Substitutions in a minibinder against guanylate kinase

The target was guanylate kinase from Eubacteriales: MGKLYCLLGKSGSGKDTIFKLLMNDKSLRLSPVITYTTRPRREHETDGVEYNFITPEELMRLKAEGKIIEMRKYNTVKGVWYYCTVDDGKVNLENGDYLTIETLEGYNALKKYYGNSVVPLYLEVEDSERLIRSIMREREQRSPDYNELCRRFLADSEDFSEKKLIESGIIYRFQNIDAEKCANDIKKFILQKGNERSVC

The starting binder was a helical miniprotein of 75 residues: SIAQEVNSLFQDNVDEIVSIRKRYKELGSSKKNRRESERELKRAINAGLRRIRAAYERGKAEAGSEEEFLRRFGQ

Here is the predicted structure of the unmutated complex.
Amino acid sequence: MGKLYCLLGKSGSGKDTIFKLLMNDKSLRLSPVITYTTRPRREHETDGVEYNFITPEELMRLKAEGKIIEMRKYNTVKGVWYYCTVDDGKVNLENGDYLTIETLEGYNALKKYYGNSVVPLYLEVEDSERLIRSIMREREQRSPDYNELCRRFLADSEDFSEKKLIESGIIYRFQNIDAEKCANDIKKFILQKGNERSVC
Amino acid sequence: SIAQEVNSLFQDNVDEIVSIRKRYKELGSSKKNRRESERELKRAINAGLRRIRAAYERGKAEAGSEEEFLRRFGQ
């Protein structure tokens, strides 16, 4: 039975970079699972890479078809945005291993839906480093929004509190000081999980 | 408001970080300049975060919860 690996971490922890490094490593044989959202795409983002960007109408159709595994609503200063994990037929755990980026709530919902095949990969970065990464990324936007960045940075303390991490069963944490080393540590962990599946 | 104070402190920290990076870009990329830039950035970030977190804690205490305080950011 294959595994669905969930990259988790606070904003600025390097989830996108680690995702790309792992997807580029052919030895891992990972297929991507991309979260759906109604928030507008940022200039540096590509549809089908960071998120599947959909309209509210498309969201309602997916909901009516019973395909939404979990859905989160965010009331932001710029509007109401939804994020969801969709059973769109792309995940078949009999056929392989998968990688996705999730929130802690999204991971817990996937674990409830798919069970023990869901494996968390929690990225950890010192707050000072995480903040500089987030600021530099926001500066590259056409219309930087530092008030929203501030809100998101502070909210991460609650969303990924130590209590919530423990309650969610997050045991292993990957320090993302150097992205290539971090990706290599995760690769070793994934290959070990693959070997466990081979035992009869 | 305390939420406005937190946003202002955050913006001040952004401006300081940008200024430090610009100054060291103009000075060139010697090993000495890179080390000094990294040290100065870390100090500025940590000092700014200390102020931001102090204001945030006051905001949480005044609002009665983190959830309520974060809701006030949108106002």
């Amino acid at each position: 039975m294959g595994k669905l690996y969930c990259l988790l971490g606070k904003s600025g922890s390097g989830k996108d970079t680690i995702f790309k490094l792992l997807m580029n490593d052919k030895s891992l044989r990972l297929s991507p699972v991309i979260t759906y959202t109604t928030r507008p795409r940022r200039e540096h983002e590509t549809d089908g890479v960071e998120y599947n960007f959909i309209t509210p109408e498309e969201l309602m159709r997916l909901k009516a078809e019973g395909k939404i595994i979990e859905m989160r609503k965010y009331n932001t200063v710029k509007g109401v945005w939804y994020y969801c994990t969709v059973d769109d037929g792309k995940v078949n755990l009999e056929n392989g291993d998968y990688l996705t980026i999730e929130t802690l709530e999204g991971y817990n919902a996937l674990k409830k839906y798919y069970g023990n095949s869901v494996v968390p990969l929690y990225l950890e970065v010192e707050d000072s480093e995480r903040l500089i990464r987030s600021i530099m990324r926001e500066r590259e936007q056409r219309s930087p929004d530092y008030n929203e960045l501030c809100r998101r940075f502070l909210a991460d303390s609650e969303d990924f509190s130590e209590k919530k991490l423990i309650e969610s069963g997050i045991i292993y944490r990957f320090q993302n000081i150097d992205a290539e080393k971090c990706a290599n540590d995760i690769k070793k962990f994934i290959l070990q999980k693959g070997n466990e599946r081979s035992v009869c | 408001s305390i939420a406005q104070e937190v946003n202002s402190l955050f913006q001040d920290n952004v401006d300081e970080i940008v200024s430090i990076r610009k100054r060291y870009k103009e000075l060139g990329s010697s090993k000495k300049n890179r080390r000094e830039s990294e040290r100065e950035l870390k100090r500025a970030i940590n000092a700014g975060l200390r102020r931001i977190r102090a204001a945030y804690e006051r905001g949480k205490a005044e609002a009665g919860s983190e959830e309520e305080f974060l809701r006030r950011f949108g106002q």

The site was a mostly helical stretch of the target from E126 to E158, so residue numbers in that range always belong to the target. It combined nonpolar side chains, including L131, I135, F153 and L154, with charged ones such as D127, R139 and E158. The binder met it with N7, F10, V14, V18 and R21 from helix 1, with I45, L49, I52, R53 and Y56 from helix 2, and with E66 and F73 from helix 3.

Each mutant was made from the best design so far, called the template, and compared with it. Every structure here, like every gain, loss or neutral effect, was computed rather than measured.

(1) F10V was predicted to be harmful. In helix 1 of the starting binder, the phenylalanine ring lay against the target's L131, Y146, L149 and C150. The mutant could not be placed reliably on the target, so its contacts were unknown, but valine was probably too short to fill the space the ring had occupied.

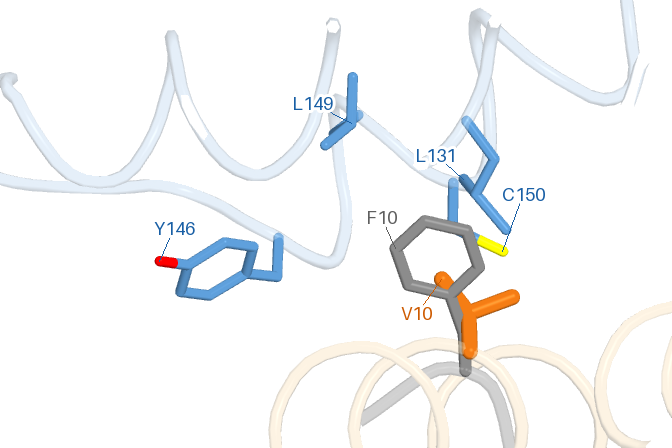
F10V laid onto the template's pose, with the old side chain in gray, the new one in orange and target residues L131, Y146, L149 and C150 in blue. The close-ups each come from a single predicted structure, whose polar contacts are dashed; the discussion ignores those that don't recur across predictions.

(2) L49R, in helix 2, underperformed in silico. The leucine had rested on the target's L131 and F153, whereas the arginine mutant gave no dependable model of the complex. Burying a charge against nonpolar side chains is costly, which may explain the loss.

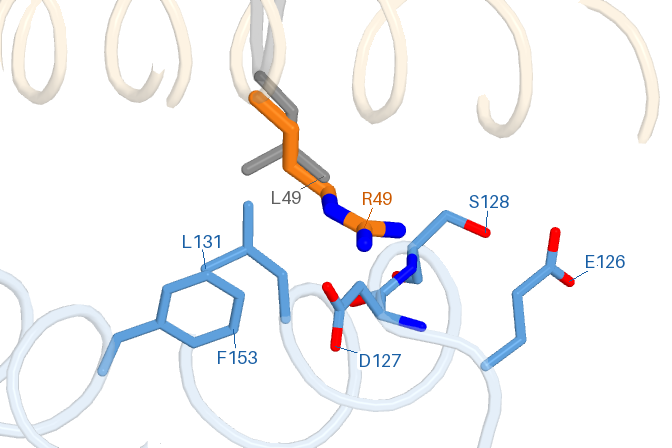
L49R superposed on the template's pose, with target residues E126, D127, S128, L131 and F153.

(3) L49P lowered the predicted affinity. No trustworthy arrangement emerged to show what replaced leucine's contacts with the target's L131 and F153. Like arginine, proline probably failed to reproduce that nonpolar fit, and because it lacks a backbone amide hydrogen, it may also have disturbed helix 2.

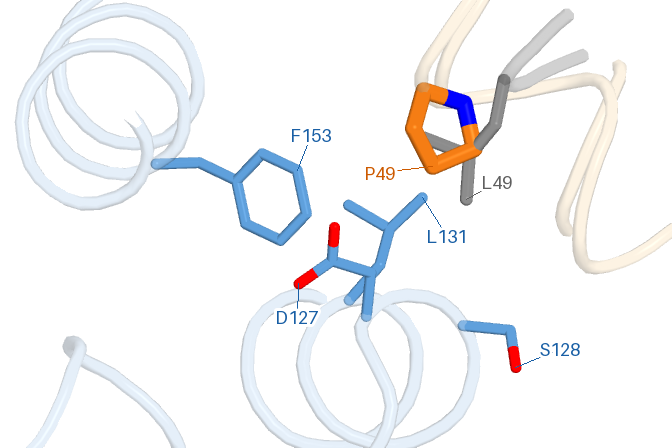
L49P beside target residues D127, S128, L131 and F153.

(4) With V14T, predicted affinity was lower. This helix 1 valine had touched the target's I135 and Y146, and the mutant's position on the target was uncertain. Threonine has nearly the same shape but carries a hydroxyl in place of a methyl group, so the result suggested that polarity was unwelcome here.

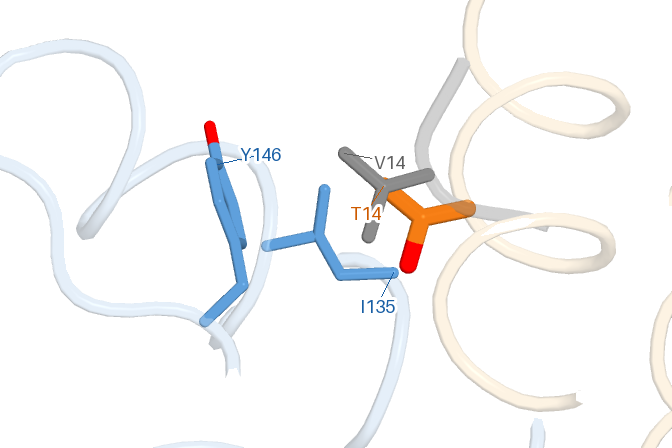
V14T with target residues I135 and Y146.

(5) F10M underperformed the template in silico. Methionine is nonpolar and fairly large, yet no reliable model showed it taking over the ring's contacts with the target's L131, Y146, L149 and C150. Hydrophobicity alone seemed insufficient, perhaps because a flexible chain lacks the broad, rigid face of phenylalanine.

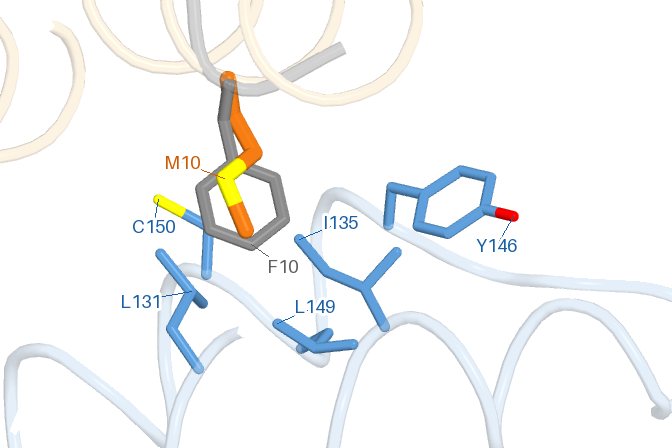
F10M among target residues L131, I135, Y146, L149 and C150.

(6) The substitution Y56M was predicted to be harmful. The tyrosine had reached from helix 2 to the target's L154, while the mutant's binding geometry remained unresolved. An aromatic ring may have covered that leucine better than a slender methionine could.

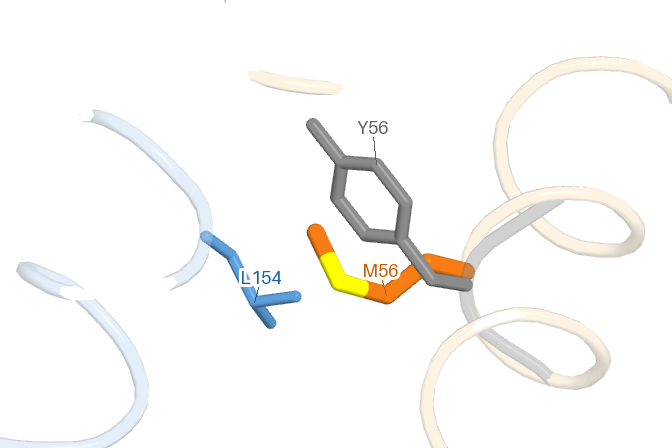
Y56M laid onto the template's pose, next to target residue L154.

(7) Predicted affinity fell with F10N. The mutant could not be positioned with any certainty, but a small polar amide was a poor chemical match for the target's L131, Y146, L149 and C150, which had surrounded the ring. The starting design remained the template.

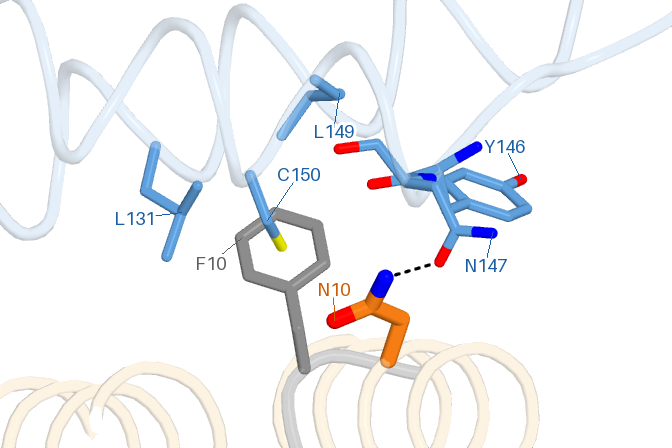
F10N with target residues L131, Y146, N147, L149 and C150.

(8) V18F outperformed the template in silico. Valine at this helix 1 position had reached only the target's R139, whereas phenylalanine also lay against I135 and M136. Elsewhere, the binder's I45 gained contact with the target's L131, and its R53 came near the similarly charged R130. The longer reach at position 18 plausibly outweighed any repulsion, and this mutant became the template.

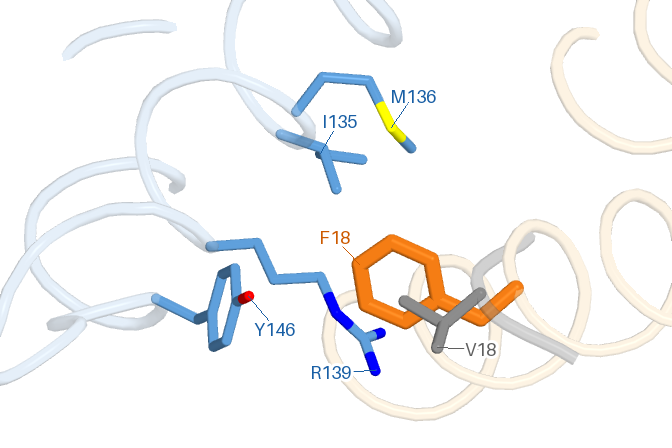
V18F with target residues I135, M136, R139 and Y146.

(9) I52W was predicted to be very harmful. Isoleucine in helix 2 had touched the target's L154, and tryptophan added L131, C150 and F153, while the binder's R53 no longer sat near the target's R130. These apparently favorable changes did not explain the loss. The bulky ring may have crowded the interface, a reminder that more contact need not mean a better fit.

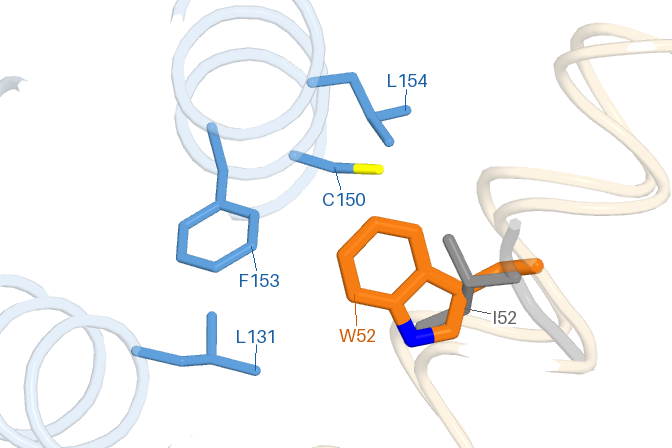
I52W among target residues L131, C150, F153 and L154.

(10) With I45A, predicted affinity was far higher. Alanine in helix 2 kept the contacts with the target's S128 and I132 and gave up the one with L131, which by itself did not account for the gain. A smaller side chain may have relieved crowding, and alanine also favors a helix more than isoleucine does. The template now carried V18F+I45A.

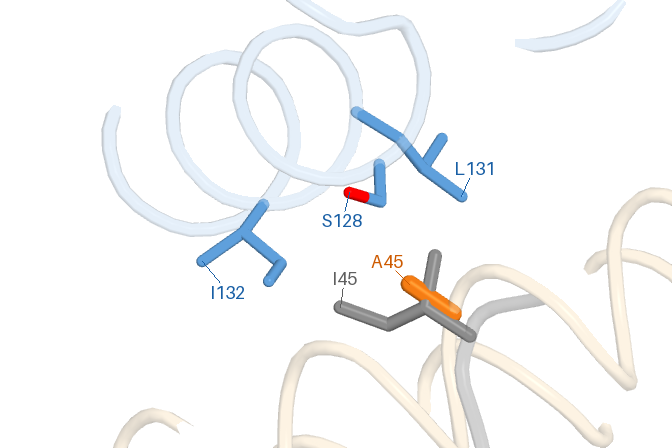
I45A beside target residues S128, L131 and I132.

(11) K42E was predicted to be harmless but no improvement. The lysine in helix 2 had formed a salt bridge with E126 in a target loop, and glutamate put two negative charges close together instead. That reversal might have been expected to hurt, so the pair probably contributed little, perhaps because water screened it. The template kept K42.

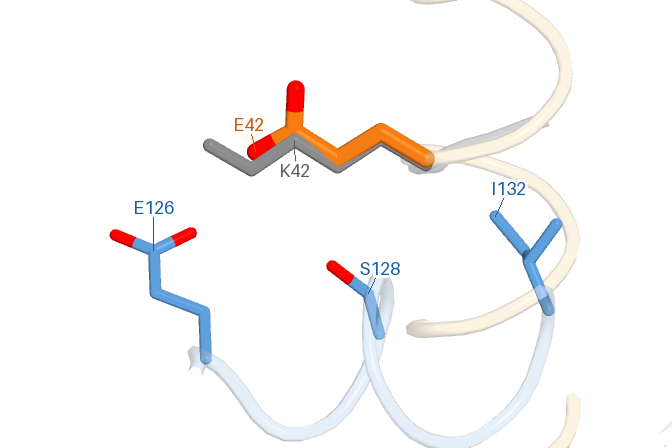
K42E with target residues E126, S128 and I132.

(12) L70K left the predicted affinity about the same. Leucine in helix 3 had leaned on the target's A155, while lysine only grazed E158, without forming a salt bridge. Neither interaction appeared decisive, and the substitution was not retained.

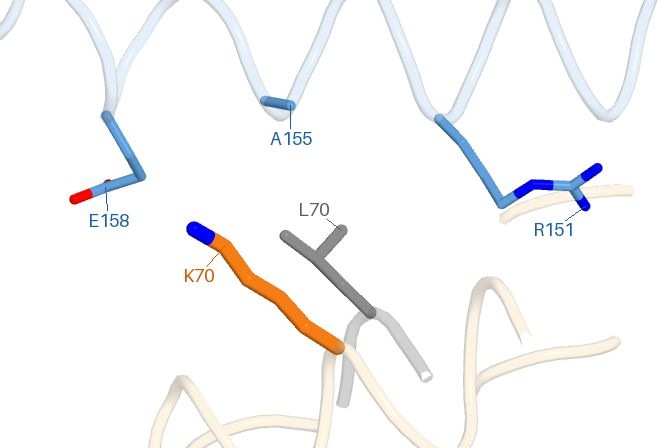
L70K near target residues R151, A155 and E158.

(13) F73L was predicted to be helpful. The helix 3 phenylalanine had contacted the target's C150, R151 and L154, of which leucine kept only R151. However, the binder's Y56 gained a hydrogen bond to the target's E158, and its L70 reached L154. The smaller side chain may have let its neighbors settle more closely onto the target. The template became V18F+I45A+F73L.

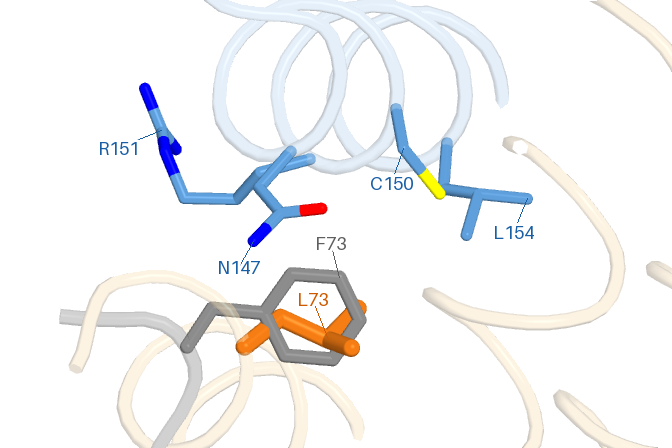
F73L with target residues N147, C150, R151 and L154.

(14) F18D performed about as well as the template in silico. The ring had by now lain across the target's I135, M136, R139 and Y146, and aspartate exchanged all that for a salt bridge with R139. Charge pairing apparently made up for the lost nonpolar contact, so an aromatic ring was not required in this background. The template kept F18.

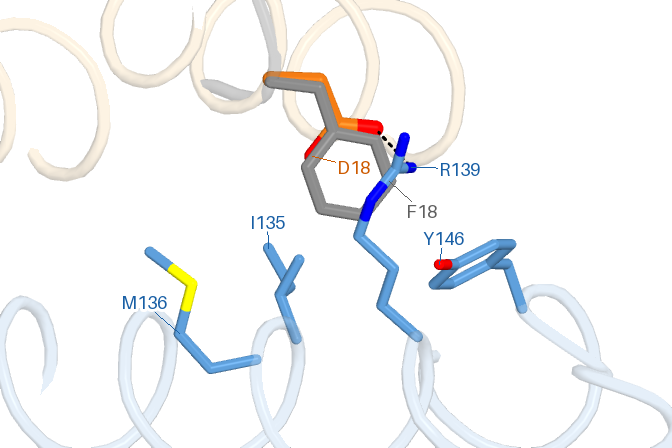
F18D beside target residues I135, M136, R139 and Y146.

(15) The predicted effect of F18L was neutral. Leucine preserved the contacts with the target's I135, M136 and R139 but lost Y146, and the binder's R21 came close to the like charge of R139. Leucine seemed to cover enough of the patch to stand in for phenylalanine, though it was not carried forward.

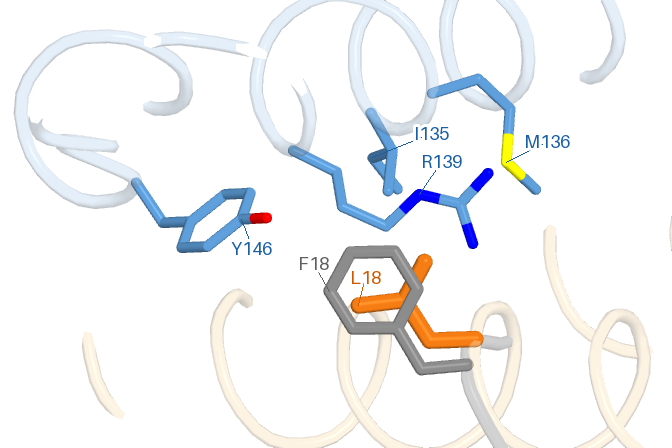
F18L with target residues I135, M136, R139 and Y146.

(16) F10R made the predicted affinity far lower. Phenylalanine had still been nestled among the target's L131, Y146, L149 and C150, and with arginine no credible complex was obtained. A long, charged side chain presumably suited this largely nonpolar patch badly, even with the earlier gains in place.

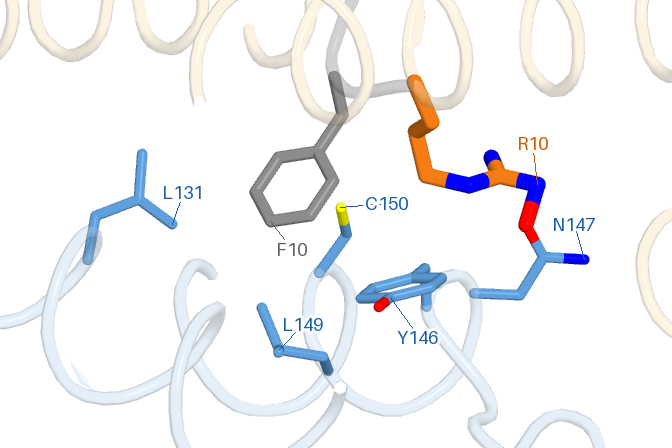
F10R among target residues L131, Y146, N147, L149 and C150.

(17) N7L roughly matched the template in silico. Asparagine in helix 1 had touched the target's N147, and leucine reached C150 as well. The added nonpolar contact brought no clear benefit, which suggested a tolerant position, and N7 stayed.

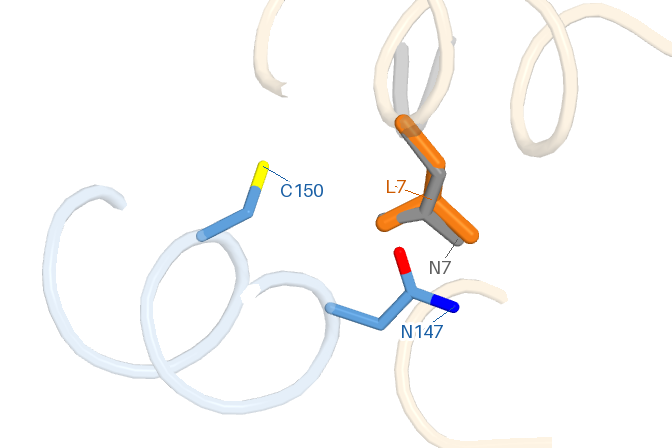
N7L next to target residues N147 and C150.

(18) With V6I, predicted affinity was essentially unchanged. Valine and isoleucine in helix 1 both merely brushed the target's C150 and L154, although the binder's F10 gained contact with the target's I135. Position 6 probably lay too far from the surface for one extra carbon to matter, and the template was kept.

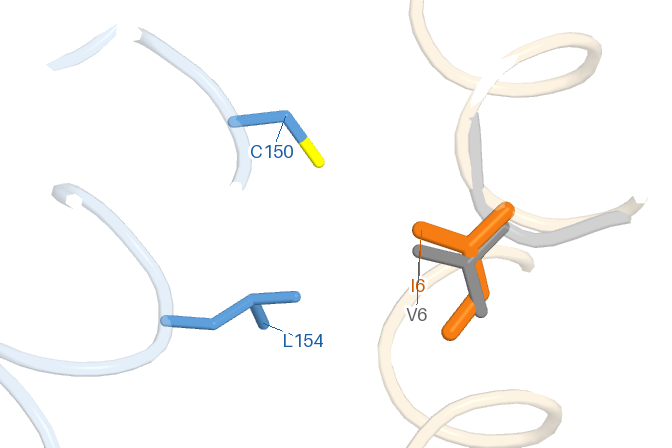
V6I near target residues C150 and L154.

The best design overall was V18F+I45A+F73L, which had a confidently modelled interface and far higher predicted affinity than the start: SIAQEVNSLFQDNVDEIFSIRKRYKELGSSKKNRRESERELKRAANAGLRRIRAAYERGKAEAGSEEEFLRRLGQ

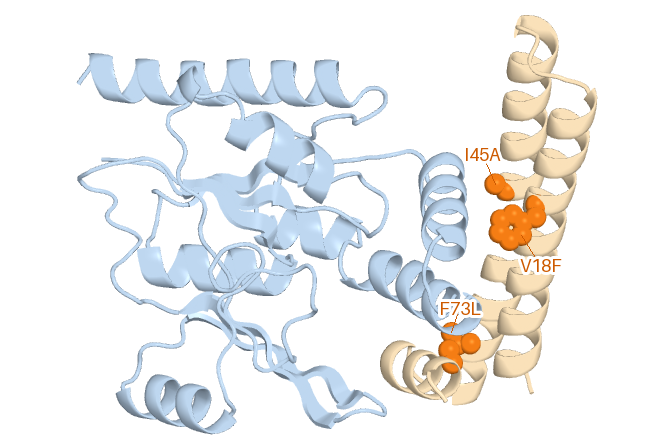
The whole final complex, with the target in pale blue, the binder in pale orange and the side chains from V18F+I45A+F73L as orange spheres.

Against this target, the predictions favored a well-fitted nonpolar center. It was carried by the binder's F10 against the target's L131, Y146, L149 and C150, by V14 against I135 and Y146, and by L49 against L131 and F153. Phenylalanine was preferred at position 10 over smaller, flexible, polar and charged alternatives. Over the target's L154, the models favored a medium-sized isoleucine at binder position 52 and a tyrosine at 56, which could also hydrogen-bond to E158.

Around that center, fit seemed to matter more than bulk. Alanine was favored over isoleucine at binder position 45, and leucine over phenylalanine at 73. Position 18 did well with a side chain that either reached the target's I135 and M136, as phenylalanine and leucine did, or paired with R139, as aspartate did. Binder positions 6, 7, 42 and 70 each tolerated the one substitution tried. The predictions argued against replacing F10, adding polarity at 14, putting arginine or proline at 49, enlarging 52 to tryptophan, or trading the ring at 56 for methionine.